A glycine sits in an exposed loop of the target, UPF0235 protein RSP_0800, and with no side chain in the way, the starting nanobody rests directly against its backbone. The site extends onto a helix and several strands.

Target sequence: MDEGPALADLARPGVPFAVRVTPRAARAKVELQEGVVRVHVTCVPEDGKANRAVTEALAKALGVAKSRLTLVRGATSRDKTFRLD

Starting nanobody: EVQLLESGGGEVQPGGSLRLSCAASGFTFSDYWMHWYRQAPGKQREWVSTILWAGSAYYASSVKGRFTISRDNAKNTLYLQMSSLRAEDTAVYYCAKIDWNEELDRLAYYWGQGTLVTVKP

Predicted structure:
């Protein structure tokens, strides 16, 4: 278990927030780095697999159900925006 | 149109203090995280601090304990209180927001023009 700041304040319901994804990482991780939420996932950057891994990691980091997160922008990009519903 | 205007820069002695301001317009300020970056002569622009919409603040290790970021959502204004200034803090300081840019189809930074802080030897 990694120590890091609580990320519960990252998302305000209804307001998209930005993330940057690093695929092929050694381990899954969500951190605030240099003003950007970085989501590290272990999977390859293929179609829906990476997006599902990112959603799962964000849900865990935010302490919310995965169904409350919507990918708004960047389905095929490492730059993405999500909204908490 | 997004506009960010930094002010408050100037010359100070080592150990001195300055307060930077950034006036924001053209977007709903309270919906965005806000950031300070700086660029010293001959160096790449580097992150200084970030403040979330509820006021949670984060800092680069080089400024933690000396700088305080704050915001006044009613006035659409971002602040950076700098204290215990050192020569290595000399830089142009930029206020920034990060948002999706529809034309580029990716995240982009929106910057002000910057305000110069010079810490004299």
């Amino acid at each position: 278990m990694d120590e890091g700041p609580a990320l519960a304040d990252l998302a305000r319901p209804g307001v998209p927030f930005a993330v940057r994804v690093t695929p092929r990482a050694a381990r899954a991780k969500v951190e605030l780095q240099e003003g950007v939420v970085r989501v590290h996932v272990t999977c390859v950057p293929e179609d829906g697999k990476a997006n599902r891994a990112v959603t799962e990691a964000l849900a865990k980091a935010l302490g919310v159900a995965k169904s409350r997160l919507t990918l708004v922008r960047g389905a095929t990009s490492r730059d993405k925006t999500f909204r908490l519903d | 149109e997004v506009q960010l205007l930094e002010s408050g820069g100037g010359e100070v002695q080592p150990g001195g203090s300055l307060r930077l301001s950034c006036a924001a317009s053209g977007f709903t300020f309270s919906d965005y995280w806000m950031h300070w970056y700086r660029q010293a002569p001959g160096k790449q622009r580097e992150w200084v601090s970030t403040i979330l919409w509820a006021g949670s603040a984060y800092y680069a290790s080089s400024v933690k304990g000396r700088f305080t970021i704050s915001r006044d959502n009613a006035k659409n204004t971002l602040y950076l209180q700098m204290s215990s200034l050192r020569a290595e803090d000399t830089a142009v300081y930029y206020c920034a927001k990060i948002d999706w840019n529809e034309e580029l189809d990716r995240l982009a930074y929106y910057w002000g023009q910057g305000t110069l802080v010079t810490v004299k030897p």

All structures and outcomes here are computed, not measured, with each edit judged by how a model rates the predicted interface. Numbering is sequential along each chain and follows no antibody scheme.

## Position 35

What does His35Phe do in the binder's CDR1, where the histidine rests on that glycine, target Gly35?

Predicted affinity falls sharply, and the model finds no reliable pose. Phenylalanine is larger and lacks histidine's polar nitrogens, so it may fit poorly against exposed backbone.

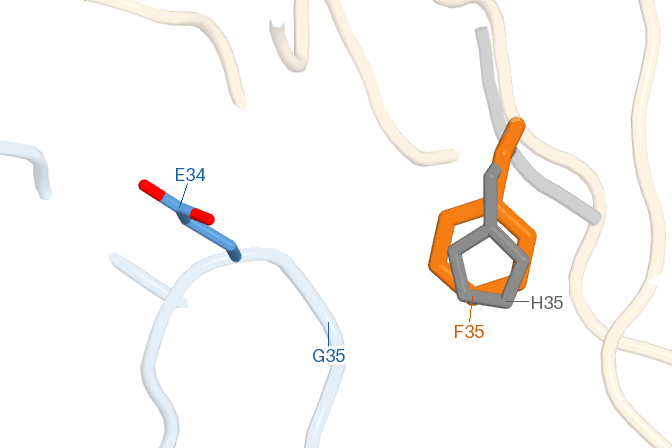
His35Phe, with the old side chain in gray, the new one in orange, and target Glu34 and Gly35 in blue. Throughout, dashed lines are the polar contacts of just the one model drawn; the discussion ignores those that don't recur across predictions.

## Position 107

Leu107 in CDR3 touches target Ala18 and Asp79, and its backbone hydrogen-bonds to Asp79. How does Leu107Tyr fare?

It comes out far behind in the prediction, with no dependable placement. A long aromatic side chain might crowd the strands and disturb that backbone bond.

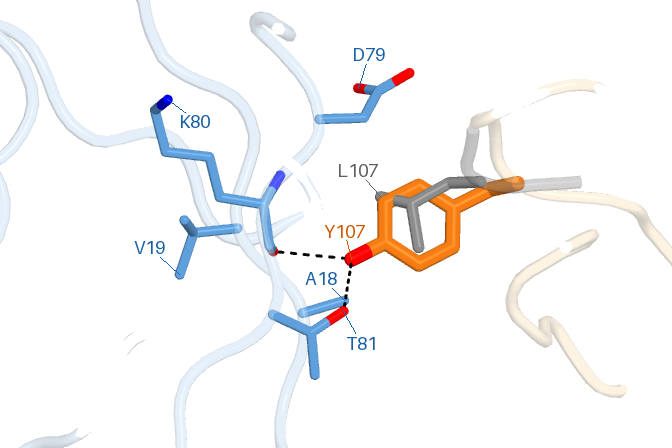
Leu107Tyr beside target Ala18, Val19 and Asp79.

## Position 100

What follows from Trp100Ala, at a CDR3 residue covering target Arg73, Gly74, Asp79 and Thr81?

By the model, this mutant is much less likely to bind. Its pose is uncertain, but a methyl group probably cannot cover the surface that the ring did.

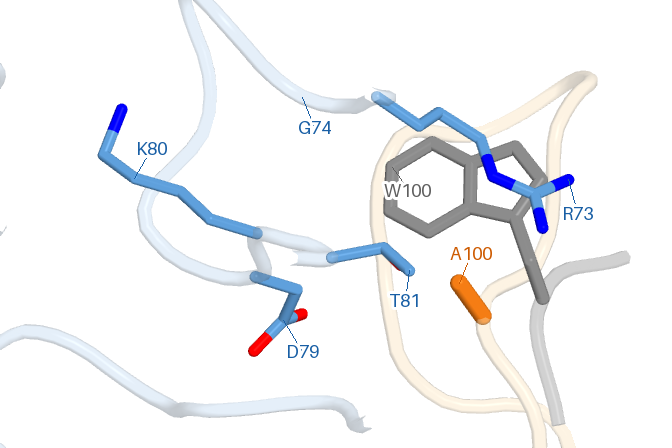
Trp100Ala with target Arg73, Gly74, Asp79 and Thr81.

## Positions 56, 100 and 107

Binder Ser56 hydrogen-bonds to target Asp9, while Trp100 and Leu107 meet target Asp79. What about Ser56Arg/Trp100Arg/Leu107Ile?

Predicted affinity falls, and no trustworthy pose emerges. An arginine at 100 could be repelled by target Arg73, though the edits cannot be judged separately.

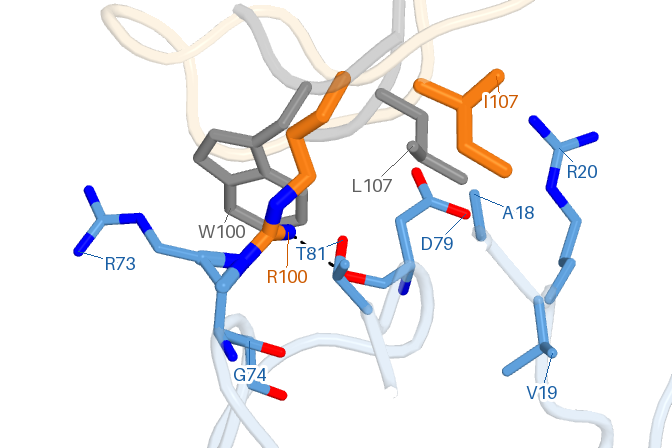
Trp100Arg/Leu107Ile near target Ala18, Arg73 and Asp79.

## Positions 30, 50 and 109

The backbone of binder Ser30 bonds to target Arg12, Thr50 lies against target Gly35, and Tyr109 grazes target Val36. How does Ser30Thr/Thr50Tyr/Tyr109Val compare?

It comes out behind in the prediction, without a settled pose. Tyrosine may be too bulky beside the glycine, but any of the edits could contribute.

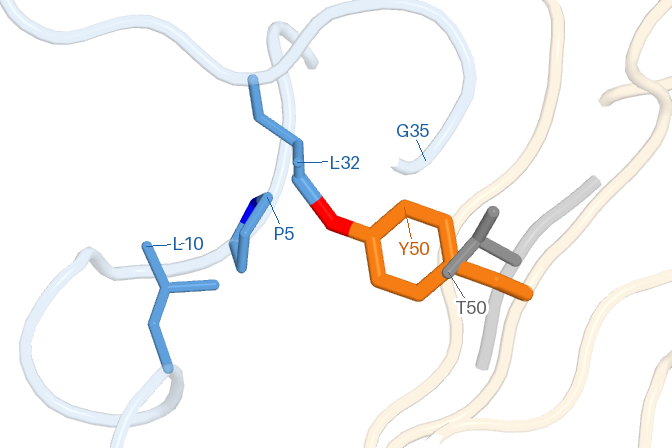
Thr50Tyr among target Leu10, Leu32 and Gly35.

## Position 98

Ile98 in CDR3 brushes target Gly35 and Val36. What does Ile98Thr do?

Predicted affinity drops steeply, and the model cannot place the binder with confidence. Such light contacts do not explain the loss; perhaps isoleucine supports the shape of CDR3.

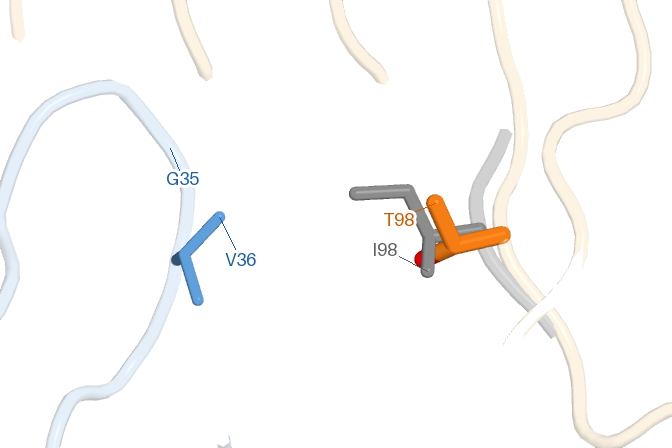
Ile98Thr next to target Gly35 and Val36.

## Position 33

Trp33 in CDR1 meets a hydrophobic patch of target Leu10, Leu32 and Val37. What happens with Trp33Phe?

The mutant is more likely to bind, by the model, and replaces the starting design as the current lead. Phe33 touches only Leu10 here, so added contact is not the explanation. The smaller ring may let neighboring residues settle more comfortably.

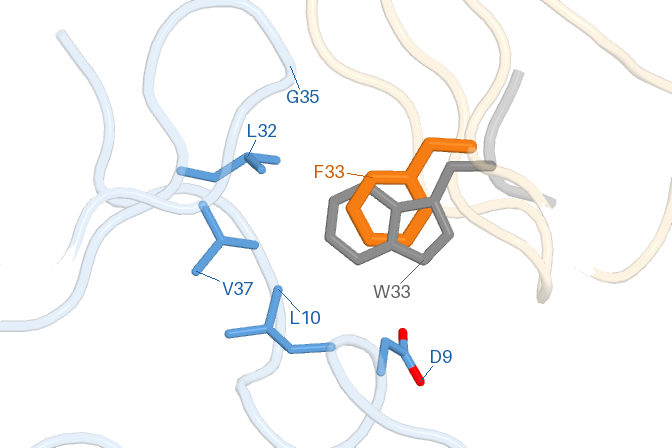
Trp33Phe facing target Leu10, Leu32 and Val37.

## Positions 100, 102 and 105

In CDR3, Trp100 lies over target Arg73, Gly74 and Asp79, Glu102 forms a salt bridge with Arg73, and Asp105 has no stable partner. How does Trp100Phe/Glu102Asp/Asp105Asn do?

Predicted affinity rises, and all three edits join Phe33 in the current lead. Phe100 covers the same patch, and Asp102 keeps the salt bridge. Asn105 hydrogen-bonds to target Thr76 and, through its backbone, to Ser77, while binder Arg106 now touches target Asp79. Removing a negative charge near Asp79 may help the loop approach, although no edit can be credited alone.

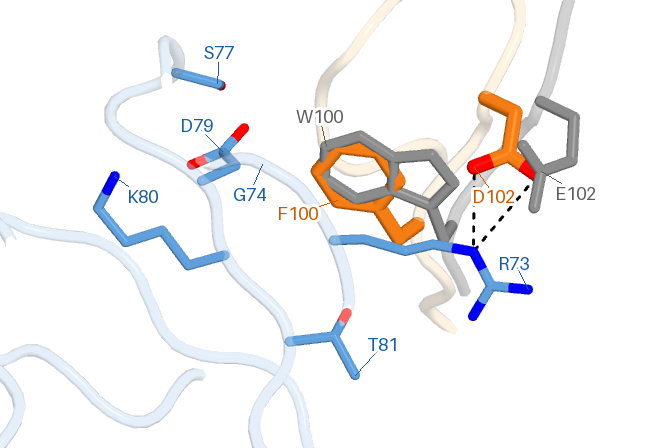
Trp100Phe/Glu102Asp with target Arg73, Gly74, Ser77 and Asp79.

## Positions 35, 53 and 105

Binder His35 rests on target Gly35, Trp53 spans target Leu10, Ala11, Arg12, Val15 and Phe17, and Asn105 bonds to target Thr76 and Ser77. What comes of His35Ser/Trp53Glu/Asn105Thr?

The prediction puts it far behind the current lead, with no credible pose. All three CDRs change at once, so lost packing, a charge beside hydrophobic residues and broken hydrogen bonds are all possible causes.

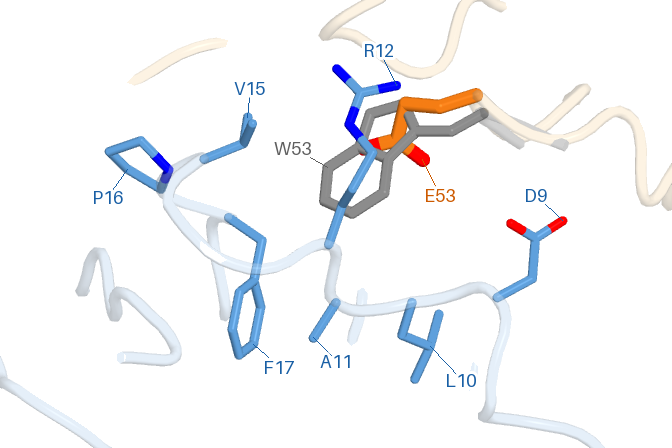
Trp53Glu, laid onto the earlier design's pose, near target Leu10, Arg12, Val15 and Phe17.

## Positions 56, 100 and 105

What does Ser56His/Phe100Ile/Asn105Tyr do, given that these binder residues meet target Asp9, the Arg73 patch and the Thr76 loop respectively?

Predicted affinity falls a long way. His56 still bonds to Asp9 and touches target Pro5, but Ile100 leaves Arg73 and Gly74, lying against target Ala18, Asp79, Lys80 and Thr81. Tyr105 leans on Arg73 and loses the Thr76 bond. Binder Arg106 releases Asp79, and Leu107 trades Ala18 for target Arg20 and Val36. Together, the edits appear to seat CDR3 less favorably.

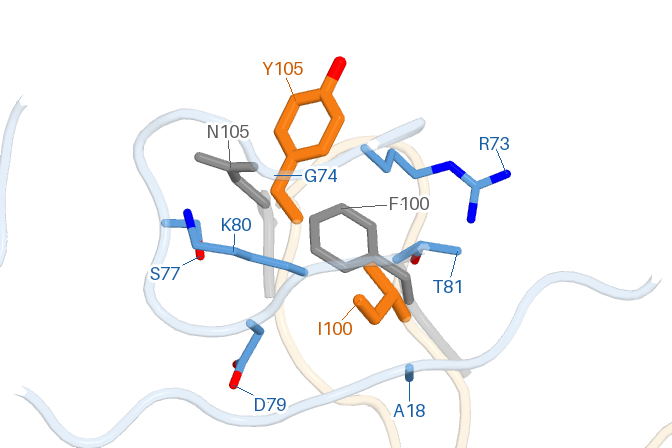
Phe100Ile/Asn105Tyr among target Ala18, Arg73, Ser77 and Asp79.

## Position 31

Asp31 in CDR1 forms a salt bridge with target Arg12 and touches Val15. What is the effect of Asp31Asn?

Predicted affinity is about the same, and the edit is not kept. Asn31 hydrogen-bonds to Arg12 and still touches Val15, while binder Trp53 gains a bond to the backbone of target Leu10. These bonds may offset the lost charge pairing.

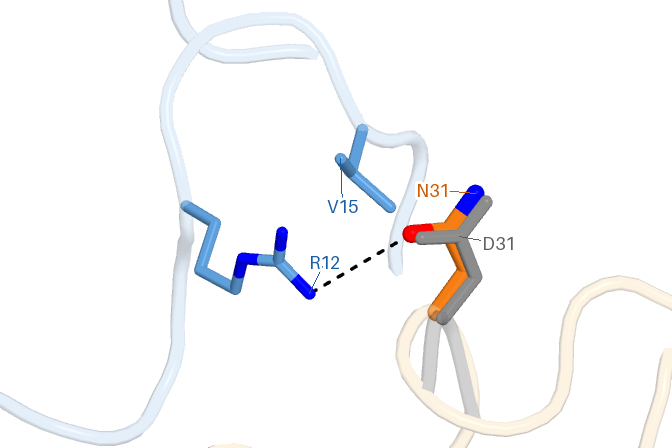
Asp31Asn beside target Arg12 and Val15.

## Position 58

How does Tyr58His fare, where the CDR2 tyrosine leans on target Leu32?

It comes out roughly level in the prediction, so Tyr58 stays. Histidine also reaches Leu32, suggesting that either ring serves.

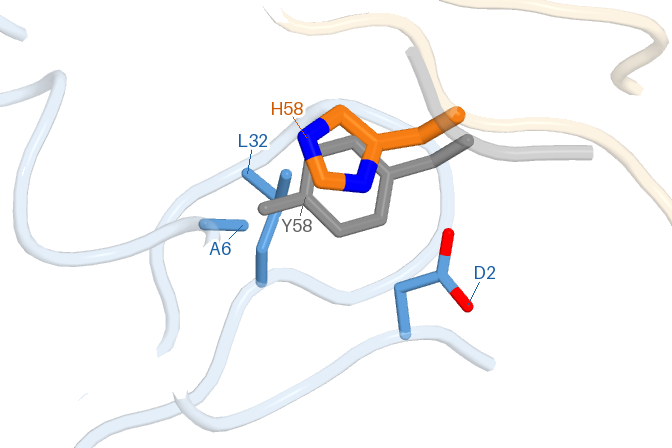
Tyr58His with target Asp2, Ala6 and Leu32.

## Position 100 again

Binder Phe100 covers target Arg73, Gly74 and Asp79. What does Phe100Leu change?

The mutant is less likely to bind, by the model. Leu100 retains Arg73 and Asp79 but misses Gly74, and binder Leu107 loses target Ala18. A flat ring probably lies across the glycine better than a branched side chain does.

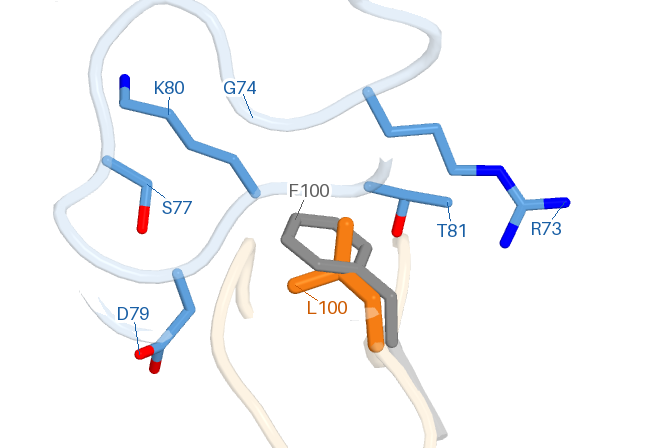
Phe100Leu against target Arg73, Gly74 and Asp79.

## Position 56

Ser56 in CDR2 sits against target Asp9, hydrogen-bonding through both side chain and backbone. What happens with Ser56Gly?

Predicted affinity hardly moves, and the current lead keeps serine. Gly56 has no lasting target contact, so those bonds may add little, perhaps because water competes for them.

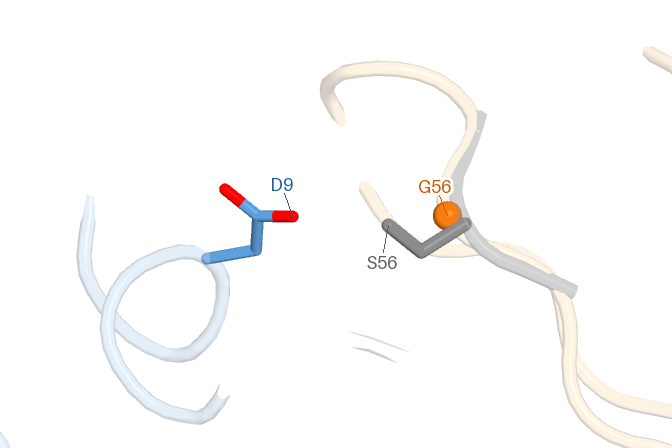
Ser56Gly next to target Asp9.

## Positions 100, 105 and 107

Binder Phe100 and Leu107 both touch target Asp79, and Asn105 bonds to target Thr76 and Ser77. Where does Phe100Glu/Asn105Ser/Leu107Arg land?

It lands far behind in the prediction, its pose unresolved. Charges replace hydrophobic side chains, and glutamate may repel Asp79, but each edit's share is unknown.

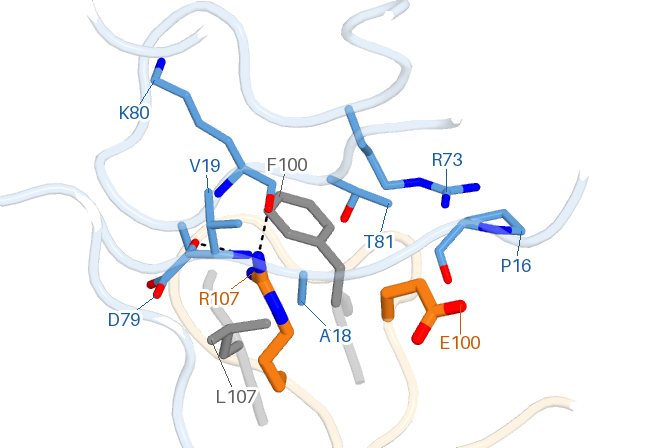
Phe100Glu/Leu107Arg near target Ala18, Arg73 and Asp79.

## Position 53

Trp53 in CDR2 spreads across target Leu10, Ala11, Arg12, Val15 and Phe17. What does Trp53Leu do?

Predicted affinity rises, making this mutant the current lead. Leu53 touches only Arg12, so its contacts do not account for the gain. A smaller side chain may let CDR2 sit more easily against the helix.

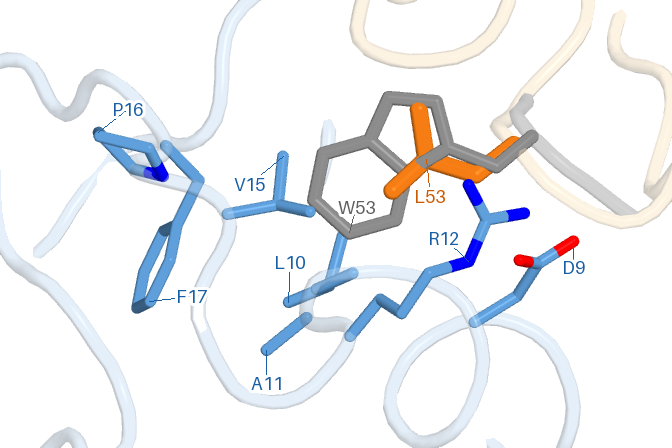
Trp53Leu with target Leu10, Arg12, Val15 and Phe17.

## What the target wants

The best design overall carries Trp33Phe/Trp53Leu/Trp100Phe/Glu102Asp/Asp105Asn and comes out far ahead of the start in the prediction, with a confidently modelled interface.

Its sequence: EVQLLESGGGEVQPGGSLRLSCAASGFTFSDYFMHWYRQAPGKQREWVSTILLAGSAYYASSVKGRFTISRDNAKNTLYLQMSSLRAEDTAVYYCAKIDFNDELNRLAYYWGQGTLVTVKP

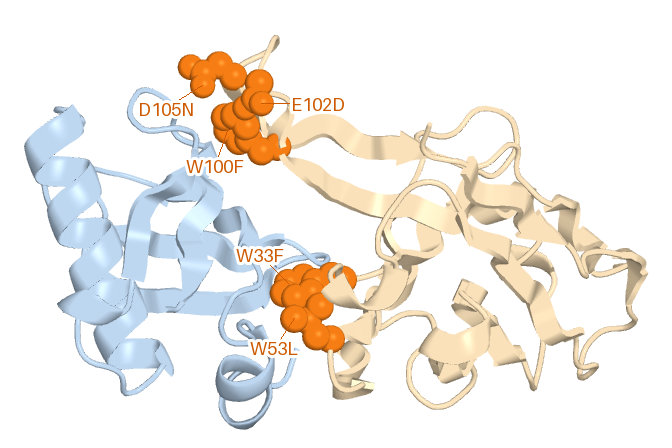
The whole final complex, with the target in pale blue, the binder in pale orange and the changed side chains as orange spheres.

In CDR3, the predictions favor an aromatic ring at 100 over target Arg73, Gly74 and Asp79, leucine at 107 against target Ala18 and Asp79, and isoleucine at 98. The best design also pairs an acidic residue at 102 with Arg73 and a neutral amide at 105 with target Thr76, though neither position is tested alone.

In CDR1 and CDR2, they favor histidine at 35 against target Gly35, and hydrophobic side chains smaller than tryptophan at 33 and 53: phenylalanine against target Leu10 and Val37, and leucine against target Arg12. Binder positions 31, 56 and 58 tolerate the single edits tried.

The predictions argue against phenylalanine at 35, tyrosine at 107, threonine at 98 and loss of the ring at 100. Mutants that put charges at 53, 100 or 107 also fall behind, although always alongside other edits.